Antibody substitutions against a Leuconostoc helix-turn-helix regulator

The target is a helix-turn-helix transcriptional regulator from Leuconostoc: MLDQTHYRQMTDEQLKQVTGGHQLPKNLLTLRTGAQLSRRALAEKLNVCTSTIARYEEGKRVPDVDLIIQMAALFNTTCDRMLK

The starting antibody Fv, with heavy (H:) and light (L:) chains each numbered sequentially, is: VH: QVQLVESGGGVVRPGRSLRLSCAASGFTFSSYPMNWVRQAPGKGLEWVAYINRNGGPKYYRDSVKGRFTISRDDSKNTLYLQMNSLRTEDTAVYYCAREGVDGIGLPYVPQGMDVWGLGTTVTVSS VL: DIVMTQSPLSLSVTPGEPASISCRSSQSLGDGDPFTQLDWYLQKPGHSPQLLIYLVSKRFSGVPDRFSGSGSGTEYTLKISRVEAEDVGVYYCMQSANDTSTFGQGTKLEIK

Structure prediction before any mutation:
């Protein structure tokens, strides 16, 4: 079950932060390895290609809002913590 | 008792099609990602295609993309490789291989290709 | 595709002596990532391949502790501390760090 508090905390300011400077690549790497997942295993959980996870962690692509929400739910954390 | 048995190999002319099958037994097939790996005569191993469990992503080596389709039927414990527009360079022994996994949820630890079949031979010649 | 380059391509070893096989990737498979999918396989003459090492350094079940794997980034190594006659065959590294997987060319190990 998704944490509706996390889902509802994605404000306009947070959405602007996704397009600007943020720490998502580093935070995603930390969360993924802390959960003992390979990139391919995380890609399976999020239903994306493995190269997509690689690009997120390398800072070459930014996940869309829906995927950030899914990641926060998967890692039992908040969108804010994923961005800062 | 864990076993993979490939079938469907044969001799065909370039441009034709073949469908390979891999029958799995002795384990819960639907819980494992699957691969096809080939080996041309006297050559090294070459990965061909991957299919995740649960109908997740499929991946292909560039040289077969658009010509080959990997699929699975979990109700029949069978992996497939549909090979269209075959070329002479597709000549090889084709192996079916299971990707080992430790854990179904989190954590998830992939273990490489831990079970292999004996292979089925595909020869593409004029 | 990530190209995997093995060195040496052929290795002749006196029984009881160590052996080392390297594998270089055309791009990093991951820095600081303990879950890098880099595997080592052995194909004995006349047999299907068998898994030796997964996740860079994890020995597969039943693999003797004389086999060890290491590496990061673009450089990976398989070591055999004391080669035995049963170790004869062709060794392959394989990466699965991105969408496609790629084997190295193989290293043939023979006994002197």
């Amino acid at each position: 079950m998704l944490d509706q508090t996390h889902y509802r905390q994605m404000t306009d300011e947070q959405l602007k932060q996704v397009t600007g400077g943020h720490q998502l690549p580093k935070n995603l790497l930390t969360l993924r390895t802390g959960a003992q997942l390979s990139r391919r295993a995380l890609a399976e959980k999020l239903n994306v290609c493995t190269s997509t996870i690689a690009r997120y962690e390398e800072g070459k692509r930014v996940p869309d809002v829906d995927l950030i929400i899914q990641m926060a739910a998967l890692f039992n954390t908040t969108c804010d913590r994923m961005l800062k | 008792q864990v076993q993979l048995v490939e079938s469907g190999g044969g001799v065909v002319r370039p441009g034709r099609s073949l469908r390979l099958s891999c029958a799995a037994s002795g384990f819960t097939f639907s819980s494992y990602p699957m691969n096809w790996v080939r080996q041309a005569p006297g050559k090294g191993l070459e990965w061909v295609a991957y299919i995740n469990r649960n109908g997740g992503p499929k991946y292909y080596r560039d040289s077969v993309k658009g010509r080959f389709t990997i699929s699975r039927d979990d109700s029949k414990n069978t992996l497939y490789l549909q090979m269209n527009s075959l070329r002479t360079e597709d000549t090889a022994v084709y192996y079916c291989a299971r990707e080992g996994v430790d854990g179904i949820g989190l954590p998830y630890v992939p273990q490489g290709m831990d079970v292999w079949g004996l292979g089925t031979t595909v020869t593409v010649s004029s | 595709d990530i190209v995997m380059t093995q060195s040496p391509l052929s290795l002749s070893v006196t029984p009881g002596e160590p052996a080392s096989i390297s594998c270089r990737s055309s791009q990093s498979l991951g820095d600081g990532d303990p879950f890098t999918q880099l595997d080592w396989y052995l194909q004995k003459p006349g047999h299907s391949p068998q898994l030796l090492i997964y996740l860079v350094s994890k020995r597969f079940s039943g693999v003797p502790d004389r086999f060890s794997g290491s590496g990061s980034g673009t450089e990976y190594t398989l070591k055999i501390s004391r080669v035995e006659a049963e170790d004869v065959g062709v060794y392959y590294c394989m990466q699965s760090a991105n969408d496609t997987s790629t084997f190295g060319q193989g290293t043939k190990l023979e006994i002197k």

All structures and binding effects here are computed predictions, not laboratory measurements.

H:P57, in CDR-H2, only grazes target N47 and V48. Does H:P57V cost us anything in binding? No, predicted binding holds. Valine rests against target V48 and C49, and L:N98 meets target S51, but contacts with target E44 and T33 are lost elsewhere. These changes may cancel, and the starting design remains the current lead.

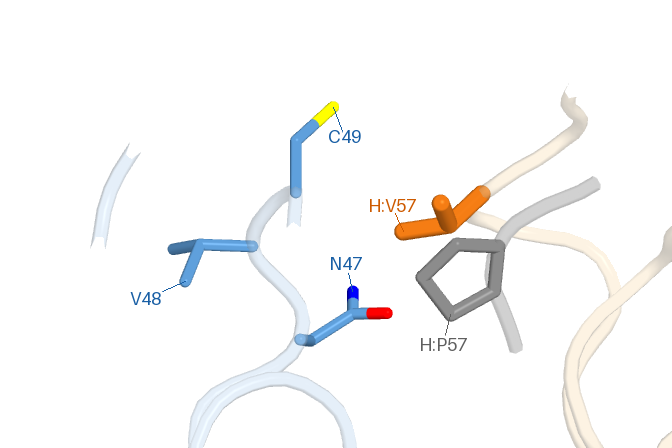
H:P57V beside target N47, V48 and C49, with the old side chain gray, the new one orange and target residues blue. Each close-up shows one of several predicted models, with close polar atoms joined by dashes; the text goes by what most predictions agree on, which may be fewer bonds.

H:P57W puts a much larger side chain in place of that lightly engaged proline. Is binding better, or not? Not better; the prediction is about unchanged. Tryptophan covers target E44, N47, V48 and C49, but H:R53 loses its salt bridge to E44 and H:Y59 loses packing, which may offset the added surface.

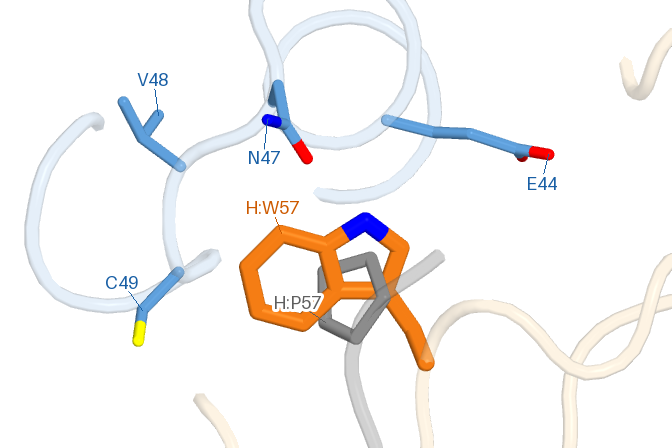
H:P57W with target E44, N47, V48 and C49.

L:D99, in CDR-L3, hydrogen-bonds to target S51 and the backbone of T50 and S51, while its own backbone bonds to target R40. Is L:D99P a gain, a loss or a wash? A large predicted loss. The antibody can no longer be placed reliably on the target. Proline has neither a carboxylate nor a backbone NH, so it probably cannot sustain this network.

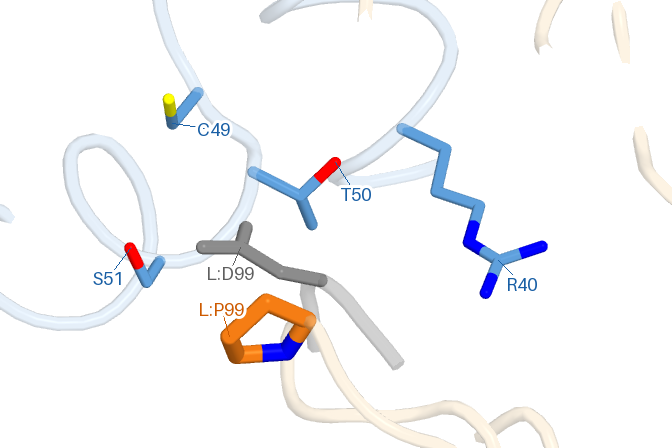
L:D99P with target R40, C49, T50 and S51.

L:D33, in CDR-L1, forms a salt bridge with target R32. Is L:D33R favorable or unfavorable? Strongly unfavorable, by prediction. No dependable binding arrangement emerges, plausibly because two positive side chains now face each other.

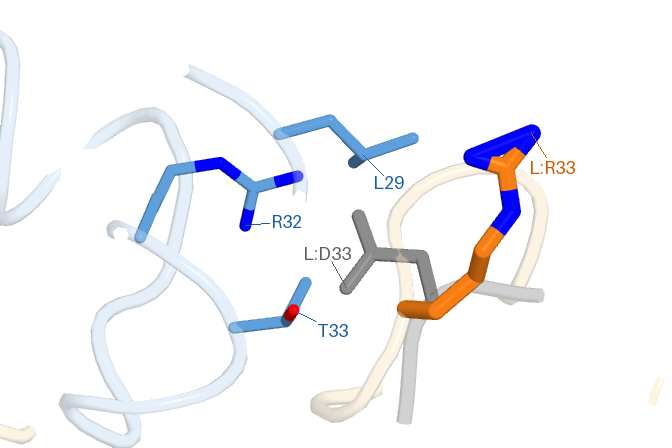
L:D33R with target L29, R32 and T33.

H:Y59, in CDR-H2, lies against target R40 and C49 and hydrogen-bonds to T50, while L:S96, in CDR-L3, just brushes R40. Will H:Y59K + L:S96D bind worse? Yes, it is predicted to, and its placement is uncertain. Trading an aromatic ring for a positive charge near target R40 could be responsible, but this round cannot separate the substitutions.

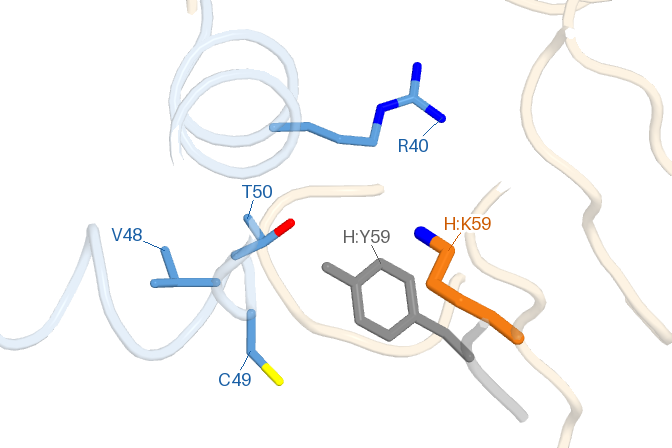
H:Y59K with target R40, V48, C49 and T50.

L:F35, in CDR-L1, nestles among target T33, Q36, L37 and S38, and L:D99 bonds to target R40, T50 and S51. Does L:F35T + L:D99T cost us anything? Yes, predicted binding falls sharply. The modelled complex is too uncertain to read, though the threonines may weaken a packing patch and a polar anchor at once.

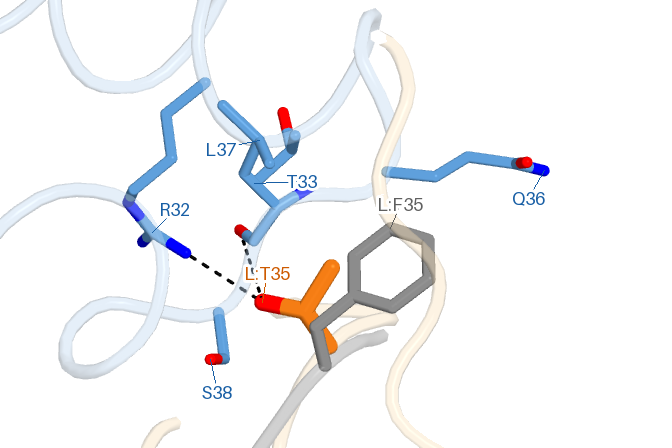
L:F35T with target R32, T33, Q36, L37 and S38.

H:Y59W + L:D99H enlarges two residues that both contact target R40 and T50. Is binding better afterward? No, it is predicted to be far worse. There is no trustworthy structure to inspect, but the bulkier rings may disturb the hydrogen bonds around target T50.

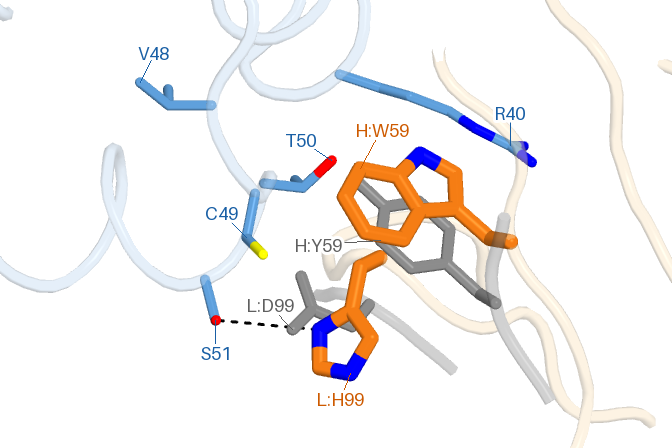
H:Y59W + L:D99H with target R40, V48, C49, T50 and S51.

H:N52, in CDR-H2, leans on target E44, and L:Q37, in CDR-L1, touches and hydrogen-bonds to target S38. What about H:N52K + L:Q37E: gain, loss or wash? A predicted loss. The new charges look complementary to target E44 and R40, yet no clear binding mode results, and either substitution could be at fault.

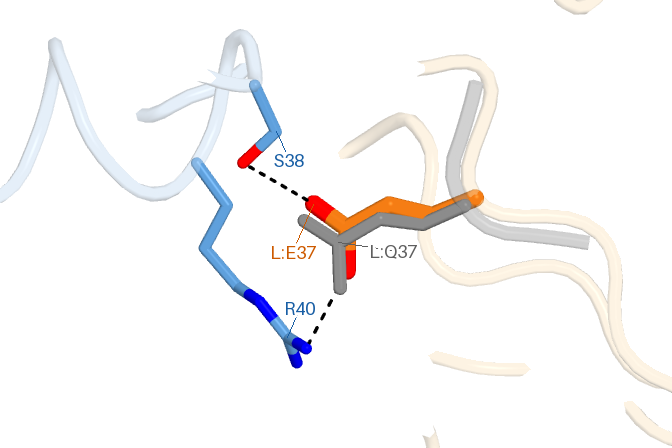
L:Q37E with target S38 and R40.

L:S96 makes only glancing contact with target R40. Is L:S96P favorable or unfavorable for binding? Unfavorable in the prediction, with the antibody's position left unresolved. So slight a contact hardly explains the loss; proline may instead distort the CDR-L3 backbone.

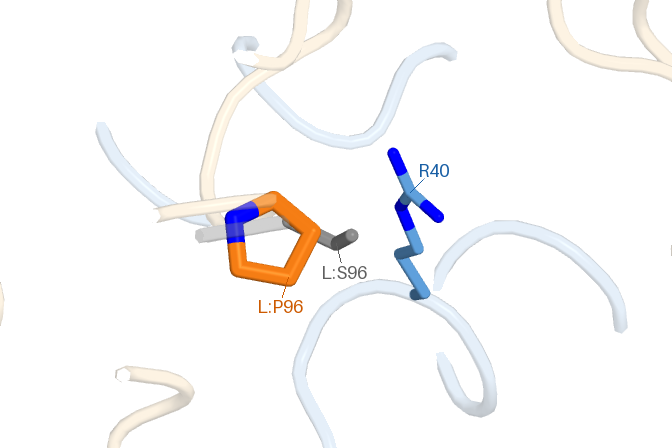
L:S96P with target R40.

L:D99N keeps the shape of the aspartate that bonds to target T50 and S51 but removes its charge. Is this variant going to bind worse? Yes, predicted binding drops, and the complex is poorly defined. Those target residues begin a helix, where exposed backbone NH groups often welcome a carboxylate. That could explain why even a close mimic falls short.

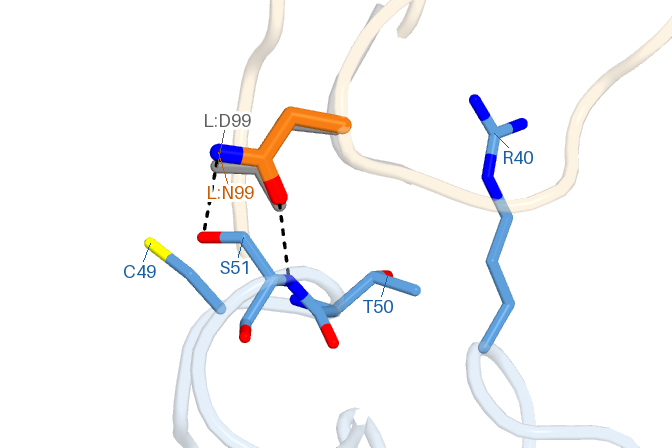
L:D99N with target R40, C49, T50 and S51.

L:Q37D puts a shorter, acidic side chain in place of the glutamine that contacts target S38. Does it cost us anything? No, it brings a large predicted gain and becomes the current lead. Aspartate keeps a hydrogen bond to target S38 and now lies against R40, whose positive charge probably suits it.

The antibody also shifts. H:P33 meets target E44, H:Y50 hydrogen-bonds to that residue, and H:N52 bonds to its backbone. In exchange, H:R53 loses its salt bridge, and H:Y59 gives up its contact with target R40 and its bond to the T50 side chain. The benefit may owe something to this wider rearrangement.

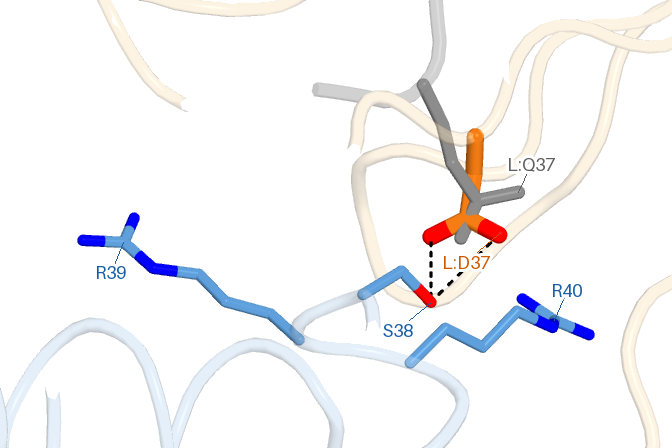
L:Q37D with target S38, R39 and R40.

In the current lead, L:S96 sits against target R40. Is binding better after L:S96A, or not? Not better; it is computed to be about the same, so serine stays. Alanine keeps the contact and adds a backbone hydrogen bond to R40, while H:L106 reaches target L74. The serine hydroxyl appears dispensable.

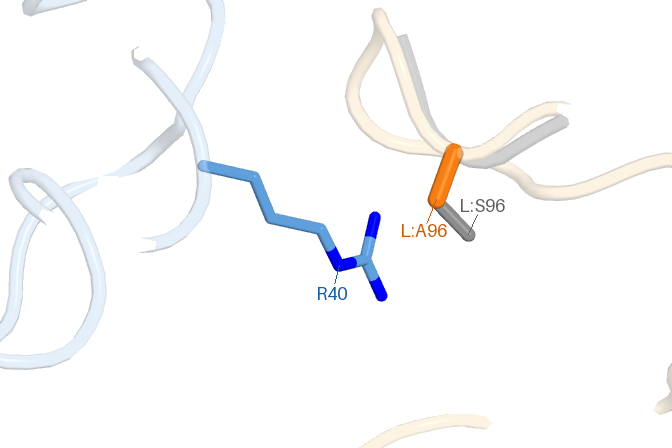
L:S96A with target R40.

H:G56, in CDR-H2, skims target N47, and L:F35 covers target T33, Q36, L37 and S38. Is H:G56S + L:F35I a gain, a loss or a wash? A predicted wash, and the pair is not kept. Serine remains peripheral and isoleucine touches the same residues as phenylalanine, suggesting that this patch accepts hydrophobic bulk without an aromatic ring.

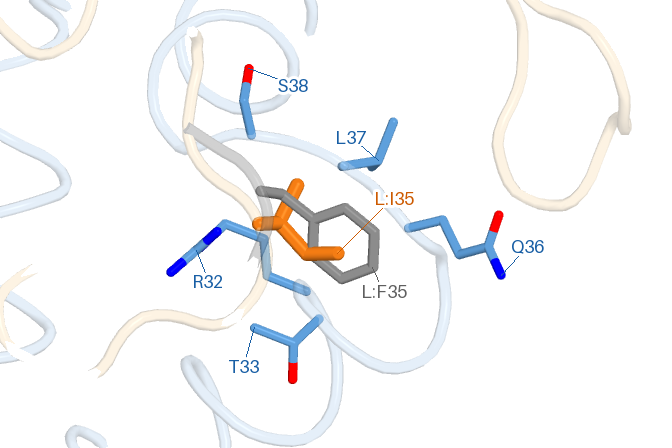
L:F35I with target R32, T33, Q36, L37 and S38.

L:D33 still pairs with target R32 but now also lies near the negative charge of target E57. Is L:D33E favorable or unfavorable? Neither; it looks neutral in the prediction, and aspartate stays. Glutamate makes no persistent target contact, so lost attraction and relieved repulsion may balance. The earlier arginine probably did more harm than merely removing a salt bridge.

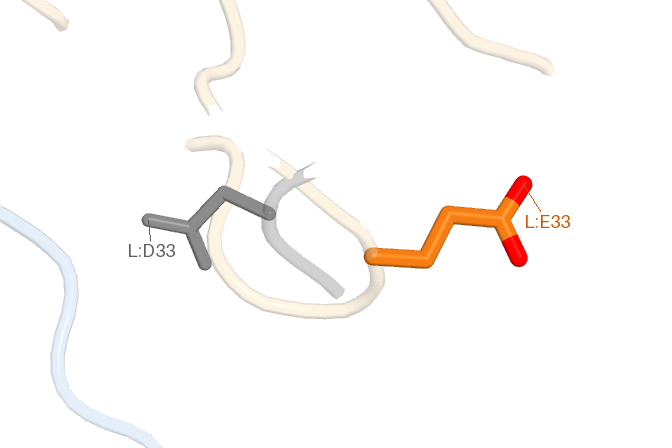
L:D33E, with the previous binder overlaid on the new pose and no target residue near enough to draw.

H:P110, in CDR-H3, has no lasting target contact in the current lead, while L:S96 touches target R40. Will H:P110Y + L:S96D bind worse? Yes, far worse by prediction. L:D96 forms a salt bridge with R40, but L:D37 loses its contact with that arginine, H:P57 leaves target C49, and the tyrosine finds no steady partner. The acids may compete, or tyrosine may crowd its loop. Both rounds containing L:S96D lose ground, though neither isolates it.

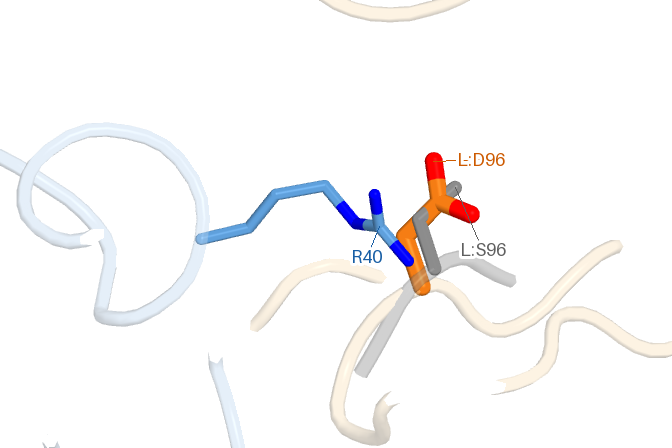
L:S96D with target R40.

Neither H:K58, in CDR-H2, nor H:D102, in CDR-H3, consistently touches the target. Does H:K58I + H:D102P cost us anything? No, predicted binding improves, and both join L:Q37D in the current lead. Proline settles against target A41 and its backbone hydrogen-bonds to target K45, although L:N98 loses its backbone bond to target R40. Isoleucine remains unengaged. The contacts point toward proline, which may also steady the loop, but the gain belongs to the pair.

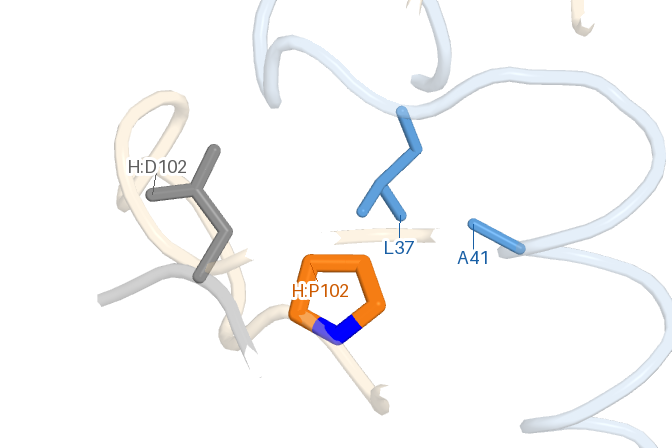
H:D102P with target L37 and A41, the previous binder overlaid on the new pose.

H:G56 lightly touches target N47, and H:G105, in CDR-H3, shares a backbone-to-backbone hydrogen bond with target A35. Is binding better after H:G56R + H:G105S? No, it is expected to be about unchanged, and both glycines stay. Arginine hardly engages N47 and serine loses the A35 bond, which suggests that bond is not essential.

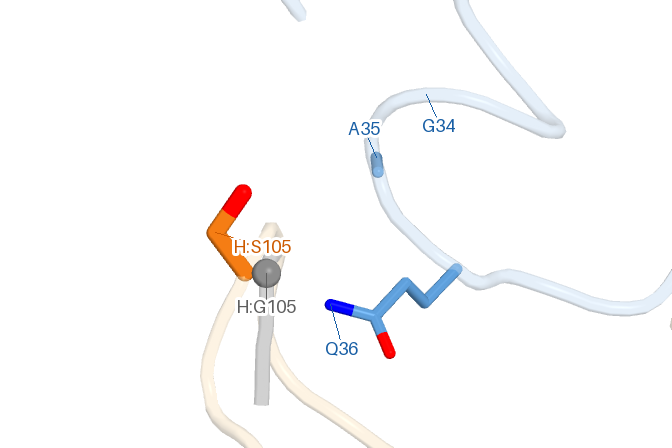
H:G105S with target G34, A35 and Q36.

H:R53, in CDR-H2, now bonds to the backbone of target E44 and K45, and L:D33 pairs with target R32 near E57. Is H:R53K + L:D33S a gain, a loss or a wash? A predicted loss. Lysine keeps only the E44 bond, and serine merely brushes the target around R32. The antibody shifts, gaining contacts through H:G56 and H:Y108 but losing those from H:P33 to target E44, H:Y50 to R40 and H:P102 to K45. The exchange seems a poor one, though neither substitution can be blamed alone.

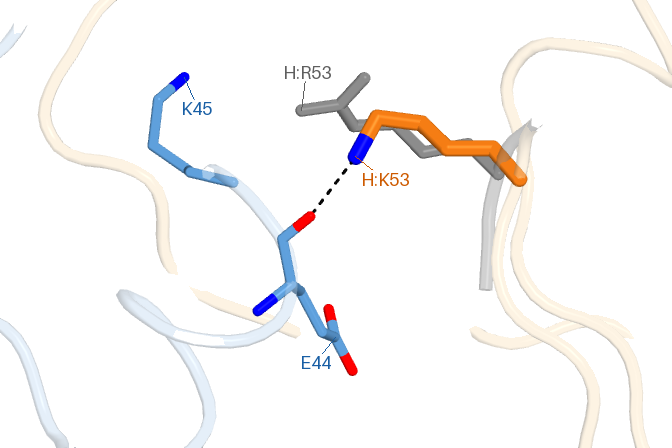
H:R53K with target E44 and K45.

The best design overall carries L:Q37D + H:K58I + H:D102P, has a confidently modelled interface and is predicted to bind far better than the start: VH: QVQLVESGGGVVRPGRSLRLSCAASGFTFSSYPMNWVRQAPGKGLEWVAYINRNGGPIYYRDSVKGRFTISRDDSKNTLYLQMNSLRTEDTAVYYCAREGVPGIGLPYVPQGMDVWGLGTTVTVSS VL: DIVMTQSPLSLSVTPGEPASISCRSSQSLGDGDPFTDLDWYLQKPGHSPQLLIYLVSKRFSGVPDRFSGSGSGTEYTLKISRVEAEDVGVYYCMQSANDTSTFGQGTKLEIK

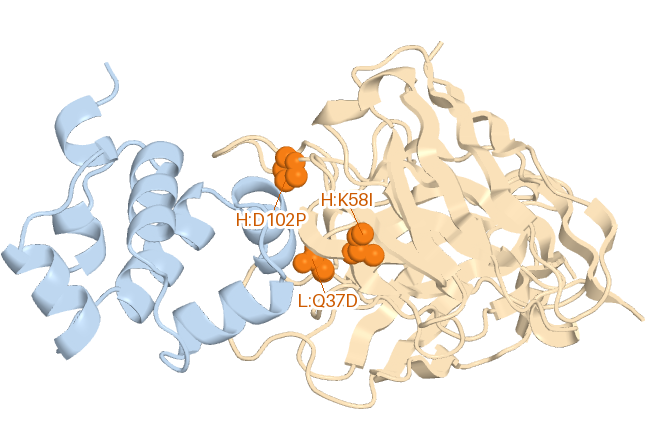
The final complex, with the target pale blue, the binder pale orange and the substituted side chains as orange spheres.

So what does this target want from a binder? The predictions favor short, well-placed acids: aspartate at L:37, beside target S38 and R40, gives the clearest gain, and aspartate at L:99 holds the helix start at target T50 and S51. They also favor keeping H:Y50, H:N52 and H:R53 as hydrogen-bond partners around target E44, and H:Y59 at target C49 and T50. H:E99 forms a salt bridge with target R40 in the final model, though it is never varied.

Nonpolar contacts complete the interface. L:35 appears to suit a sizeable hydrophobic residue, H:P102 (introduced with H:I58) meets target A41, and the untested H:I104 covers target A35, L37, L74 and F75. There is latitude for valine or tryptophan at H:57, serine or alanine at L:96, and either acid at L:33.

The predictions argue against replacing L:D99, facing target R32 with arginine or putting proline at L:96. Paired substitutions also cast doubt on replacing H:Y59 or adding an acid at L:96. An extra contact or salt bridge need not improve predicted binding when neighboring interactions are lost along the way.